# Minibinder substitutions against a bacterial HTH ArsR-type domain-containing protein

Target sequence: MTTVLPITDLQACCSPVTREVMDAGAAATLSRALKALADPARLRLLSMVSAHVDGEACVCDLTEPLGLSQPTVSHHLKVLVDAGFLTRSKRGTWAYYRLVPGALDQVAGLLANP

Starting minibinder, 84 residues: PSAATKAALKEAAKVVILLYREANRKGGHEDDYMPAFDVLDEVIEELDLSSAQMDTIFKTITAQLKYTDDVDEIADIVVEAVYN

Co-folded model of the target and the binder:
């Protein structure tokens, strides 16, 4: 049975980049994850969501501290959701974002762990 | 940036502007802008645009739509603002 793997399951499918030759699919998945993290605003958003009450933040609370327009912040959050670092839920007209547990740890483990 | 790069941004900006107007017409909620974000994602990757350049695109479109509905004119202003 072929399983669709979220970032949190990368170690189940894939060895660290320095240990074994990585197949094309795993390389593409890791590359997308790394590209999603490679932006100062997105790193700040991850930090802000992590620090928010109960680990969940409304897009309305994330916009002002960054000094970016709401469409720009919403776009960054979409990139992080699409990459598997955040989940998005909608309550009425507002979107709420939560960290995917373990997603960052999995990416870090593929880069640094033996 | 090359003339080809500016032309590519202008053509993409015209599509983004149209989608942005449609999102505004639908109520301007975050979900309404997702089609514009999808087009912009392609442009950002192809042209290697920064977060600041992306913010400039959205701010320019928002500001200009208050004063004109001329998509070609707004797209020219976007290109100038991004690469100024």
């Amino acid at each position: 049975m072929t399983t669709v793997l979220p970032i949190t399951d990368l170690q189940a499918c894939c060895s660290p980049v320095t240990r074994e030759v990585m197949d094309a699919g795993a390389a593409a998945t890791l590359s997308r994850a790394l590209k999603a993290l490679a932006d100062p605003a997105r790193l700040r958003l991850l930090s802000m969501v992590s620090a928010h009450v109960d680990g969940e933040a409304c897009v309305c609370d994330l916009t002002e501290p960054l000094g970016l327009s709401q469409p720009t912040v919403s776009h960054h959050l979409k990139v992080l959701v699409d990459a598997g670092f955040l989940t998005r839920s909608k309550r009425g007209t507002w979107a709420y974002y939560r960290l995917v547990p373990g997603a960052l740890d999995q990416v870090a483990g593929l880069l640094a762990n033996p | 940036p090359s003339a080809a790069t500016k032309a590519a941004l202008k053509e993409a900006a015209k599509v983004v502007i149209l989608l942005y107007r449609e999102a505004n017409r639908k109520g301007g909620h975050e979900d309404d802008y997702m089609p514009a974000f999808d087009v912009l994602d392609e442009v950002i990757e192809e042209l290697d645009l920064s977060s600041a350049q992306m913010d400039t695109i959205f701010k320019t479109i928002t500001a200009q739509l208050k004063y004109t509905d001329d998509v070609d004119e707004i797209a020219d202003i976007v290109v100038e603002a991004v690469y100024n």

The site centered on a target helix carrying Pro71, Thr72, Ser74, His75, His76 and Lys78. Beside it lay the target's Leu68–Ser69 loop and strands bearing Arg88, Lys90 and Tyr97. Binder helix 2 ran from the strands along the target helix, and binder helix 3 covered the side toward the loop. All structures were modeled, so every binding effect is a prediction rather than a measurement.

Each mutant was made from and compared with the reference, meaning the best design up to that point, initially the starting minibinder.

## The helical face around target His75

S51L, in binder helix 3, was predicted to be harmless but no improvement, and was not kept. Serine had hydrogen-bonded to target His76, whereas leucine lay against target His75. The binder shifted, and its Glu30 traded target Ser74 and Arg88 for Val59 and Trp94, so gains and losses may have balanced.

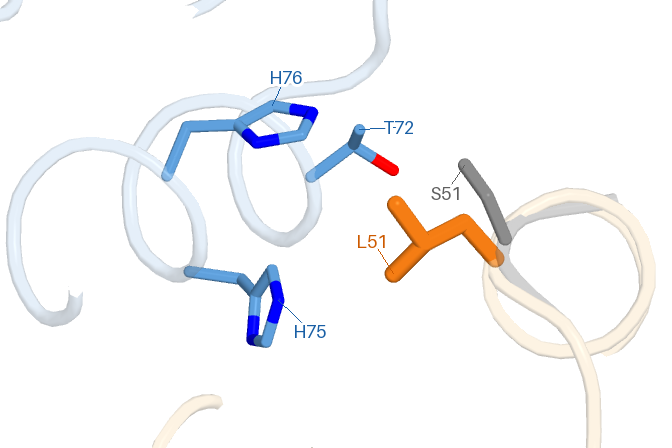
S51L near target Thr72, His75 and His76 (blue), with the old side chain gray, the new one orange and the old binder laid onto the new pose. Only one of the repeated predictions is pictured each time, with dashes for its possible hydrogen bonds; some don't hold up in repeat predictions, and the text doesn't count them.

F37H, in helix 2, left predicted binding about the same and was also set aside. Phenylalanine had spanned target Pro71, Ser74, His75 and Lys78. Histidine reached only His75 and Lys78, but its hydrogen bond to His75 perhaps compensated for the narrower footprint.

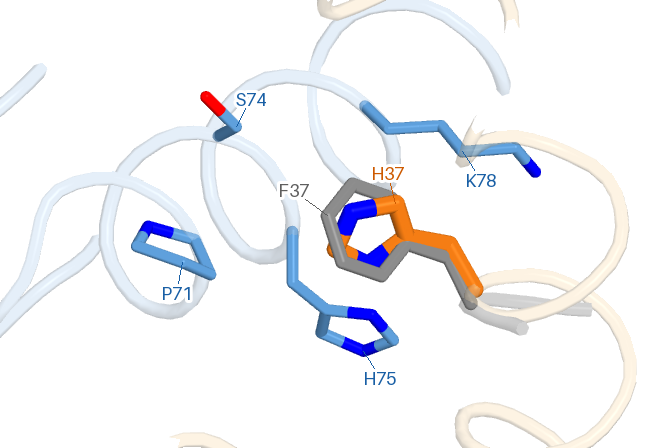
F37H beside target Pro71, Ser74, His75 and Lys78.

D41L, a turn further along, was predicted to destabilize the complex. Aspartate had hydrogen-bonded to target His75 and formed a salt bridge with target Lys78. Leucine can do neither, a likely cause, although the mutant could not be placed reliably on the target.

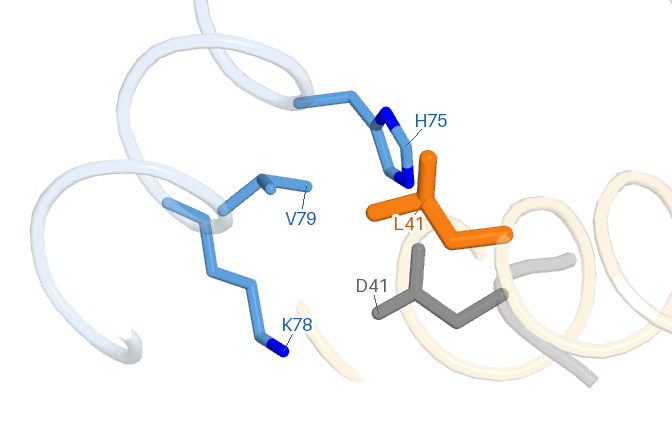
D41L laid onto the earlier pose, near target His75, Lys78 and Val79.

## The target's Ser69 loop and the adjoining helix

K59E, in helix 3, was predicted to improve binding and became the reference. Lysine had simply rested against target Ser69. Glutamate contacted target Leu68 and hydrogen-bonded to Ser69, including its backbone, and to Thr72. A carboxylate probably suits this cluster of backbone and hydroxyl donors at the start of a helix. Elsewhere, binder Tyr33 met target Pro71, and binder Asp55 replaced Ser51 as the hydrogen-bond partner of target His76.

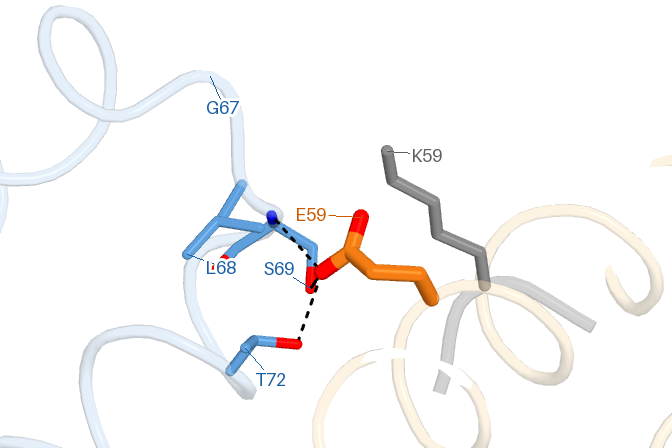
K59E with target Leu68, Ser69 and Thr72.

The F37W mutant was predicted to bind more weakly. Tryptophan retained the contacts with target Pro71 and Ser74 but lost His75 and Lys78, the pair that histidine had preserved. That pair may therefore matter more, and the larger ring may fit poorly against it.

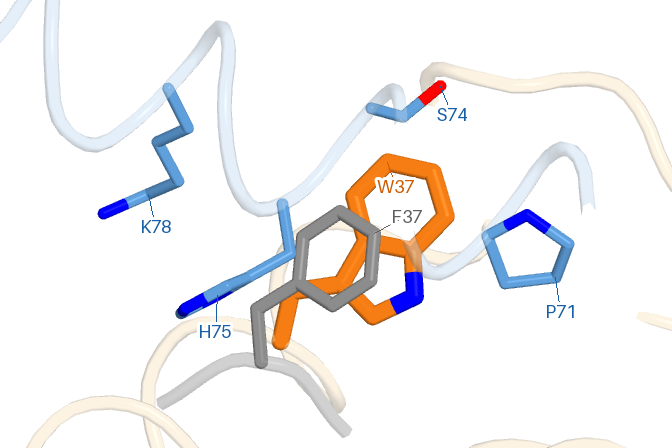
F37W alongside target Pro71, Ser74, His75 and Lys78.

## The target's strands and Pro71

E30Y, at the start of helix 2, was computed to be strongly unfavorable. Glutamate had hydrogen-bonded to target Ser74 and Tyr97 and paired with the charge of target Arg88. No dependable binding geometry emerged for the mutant, plausibly because a bulky neutral ring cannot reproduce that network.

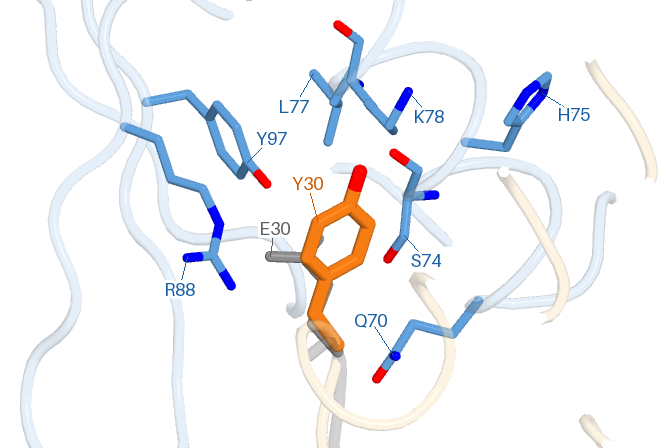
E30Y laid onto the earlier pose, near target Ser74, Arg88 and Tyr97.

Y33A was predicted to impair binding. The helix 2 tyrosine had lain against target Pro71, while alanine made no lasting target contact. Aromatic rings pack well on proline, so this loss probably mattered, as may the lost salt bridge between binder Asp41 and target Lys78.

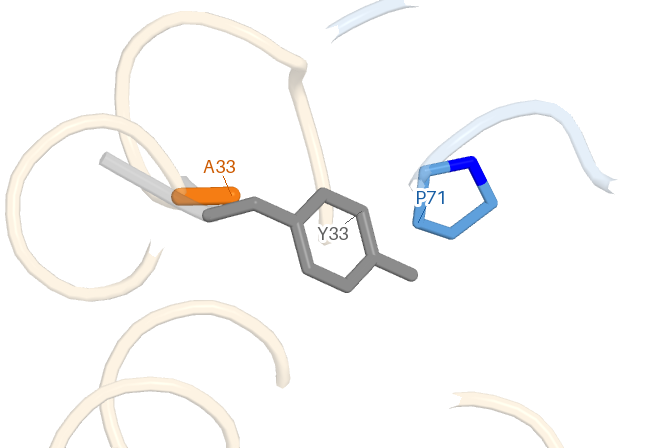
Y33A opposite target Pro71.

E30L was predicted to destabilize the complex severely, and its placement was uncertain. Leucine is much nearer to glutamate in size than tyrosine is, which suggested that the missing polar bonds to target Ser74, Arg88 and Tyr97 counted for more than bulk.

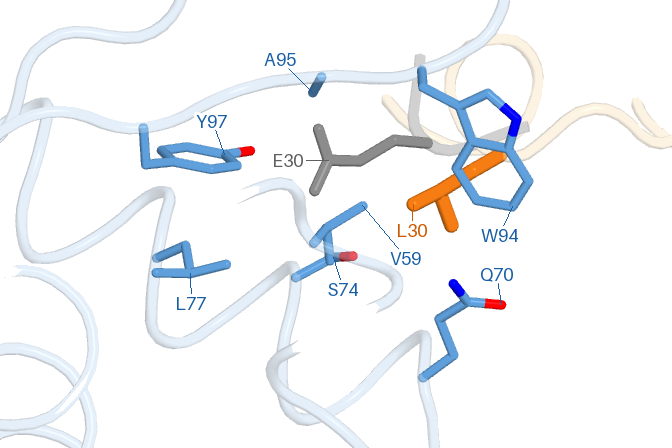
E30L among target Val59, Ser74, Leu77 and Tyr97.

## The target's Ser69 and Thr72

E59T was predicted to be harmful. Threonine only grazed target Ser69, giving up glutamate's hydrogen bonds to Ser69 and Thr72 and its contact with Leu68. The short, neutral side chain seemed unable to span the gap.

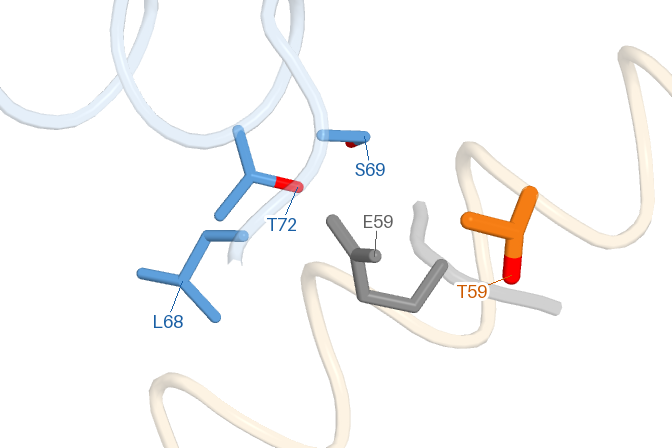
E59T facing target Leu68, Ser69 and Thr72.

E59D was also computed to be unfavorable. Aspartate preserved the charge and the hydrogen bond to target Thr72, but no longer engaged Leu68 or Ser69. Charge alone was apparently insufficient without the reach of glutamate's extra methylene.

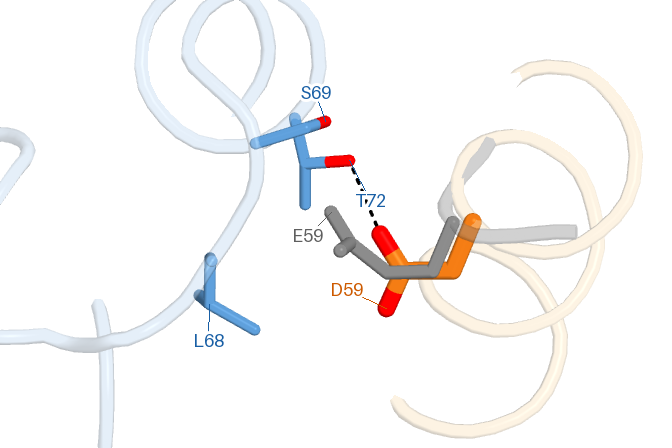
E59D next to target Leu68, Ser69 and Thr72.

## Binder helix 1 and the target's Pro71–His76 stretch

N24K, in helix 1, was predicted to be neutral and was not carried forward. Neither asparagine nor lysine held a steady contact with the target. Some packing lapsed elsewhere, including binder Tyr20 on target Pro71, without evident cost.

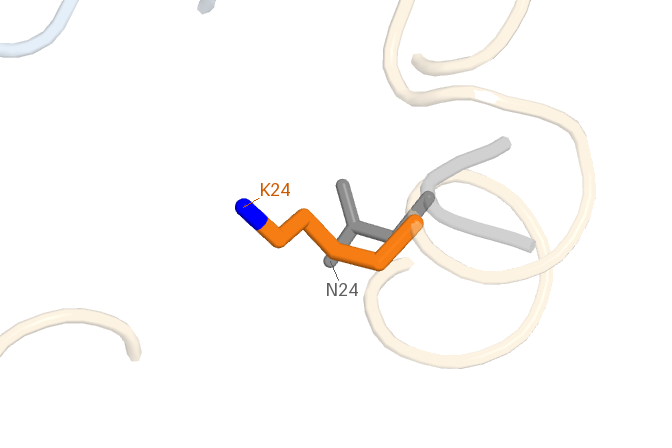
N24K, with no target residue near enough to be drawn.

D55T, in helix 3, was predicted to stabilize the complex and joined K59E in the reference. Like aspartate, threonine touched target Thr72 and hydrogen-bonded to target His76, so the contacts did not explain the gain. Removing a negative charge one turn from binder Glu59 may have helped.

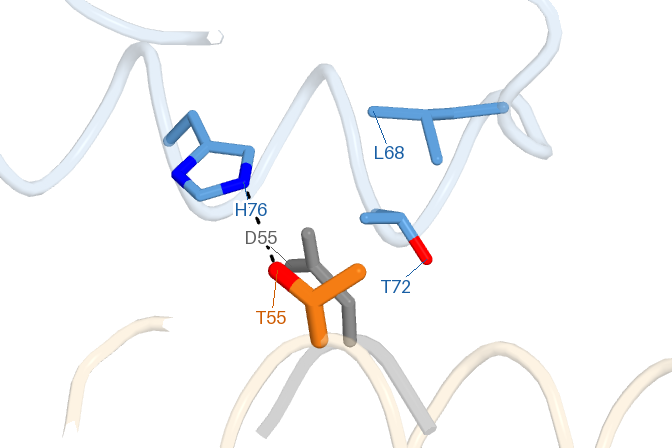
D55T with target Leu68, Thr72 and His76.

With Y20M, in helix 1, the binder was predicted to bind more weakly. Tyrosine had rested on target Pro71, and methionine found no stable partner. The binder also shifted, separating its Glu30 from target Tyr97 and its His29 from target Thr93. Since the Pro71 contact had lapsed harmlessly in N24K, this wider movement may have been the greater cost.

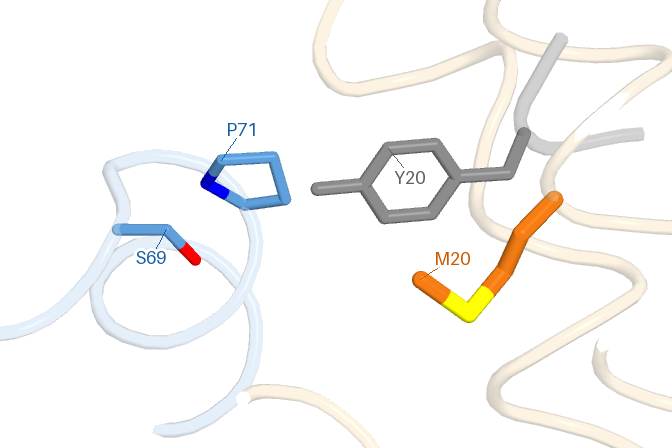
Y20M near target Ser69 and Pro71.

## Polar contacts flanking the target helix

S51Y was predicted to impair binding greatly. In this reference, serine hydrogen-bonded to target Asp39 and Arg42. Tyrosine lost those bonds and leaned on target Arg42 and Val79 instead. Leucine had been tolerated here, albeit in a different background and pose, so the ring's size may have mattered as much as the lost bonds.

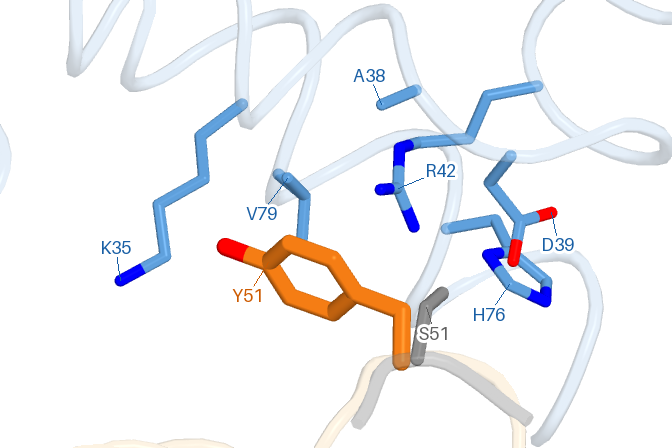
S51Y among target Asp39, Arg42, His76 and Val79.

T55V was computed to be unfavorable. Valine has nearly threonine's shape and still touched target Thr72, but it lacks the hydroxyl that bonded to target His76. This close comparison suggested that the hydrogen bond contributed to predicted binding.

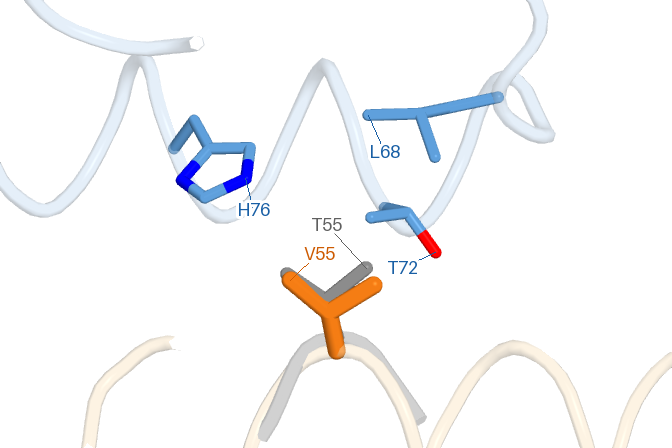
T55V beside target Leu68, Thr72 and His76.

E30I was predicted to be very harmful. Isoleucine contacted only target Ala95, whereas glutamate had touched Val59, hydrogen-bonded to Ser74 and Tyr97 and formed the Arg88 salt bridge. As with tyrosine and leucine, loss of the carboxylate was the likeliest cause.

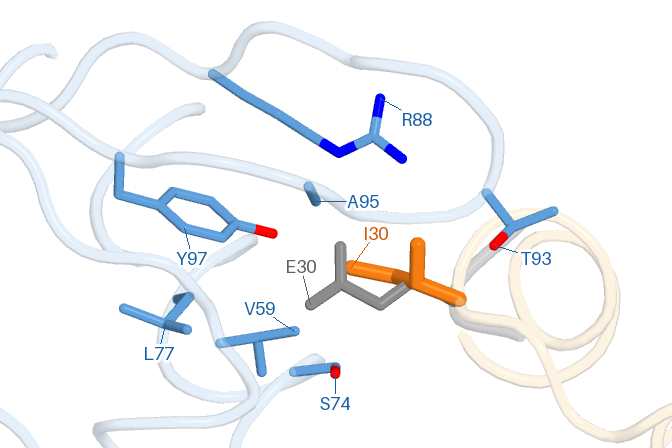
E30I with target Ser74, Arg88, Ala95 and Tyr97.

## The surface between target Thr72 and His75

F58L, in helix 3, was predicted to be helpful and entered the reference. Both side chains sat against target Thr72 and His75, leaving the gain unexplained by contacts. The smaller, more flexible leucine may have settled more easily into the same space.

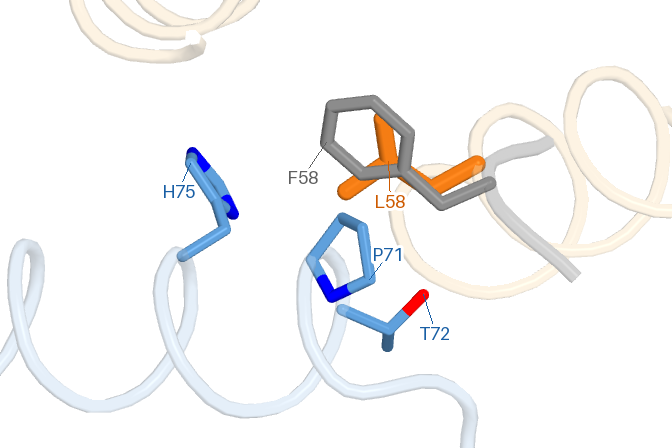
F58L against target Pro71, Thr72 and His75.

## The whole interface

The best design combined D55T, F58L and K59E. It was predicted to bind far more tightly than the starting minibinder, and its interface was modeled with confidence.

Final sequence: PSAATKAALKEAAKVVILLYREANRKGGHEDDYMPAFDVLDEVIEELDLSSAQMTTILETITAQLKYTDDVDEIADIVVEAVYN

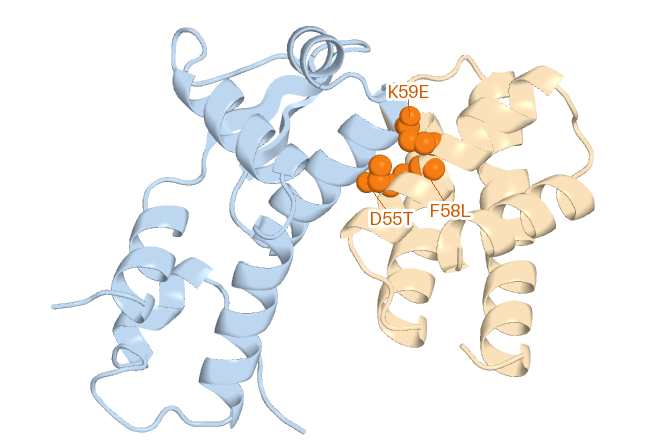
The final complex, with the target pale blue, the binder pale orange and the side chains changed by D55T, F58L and K59E as orange spheres.

The predictions favored a binder anchored by two glutamates. Binder Glu30 engaged target Ser74, Arg88 and Tyr97, and every replacement tried, aliphatic or aromatic, carried a large predicted penalty. Binder Glu59 reached target Leu68, Ser69 and Thr72, where lysine, threonine and aspartate all fared less well.

Between these anchors, the models favored the binder's Tyr20 and Tyr33 on target Pro71, phenylalanine or histidine at binder position 37, and binder Asp41 against target His75 and Lys78. Along binder helix 3, they preferred a small polar Ser51 near target Asp39 and Arg42, the neutral hydroxyl of Thr55 at target His76, and leucine over phenylalanine at position 58. They argued against exchanging the polar groups at binder positions 30, 41 and 55 for hydrocarbon, shortening Glu59, removing the rings at 20 and 33, and introducing tryptophan at 37 or tyrosine at 51.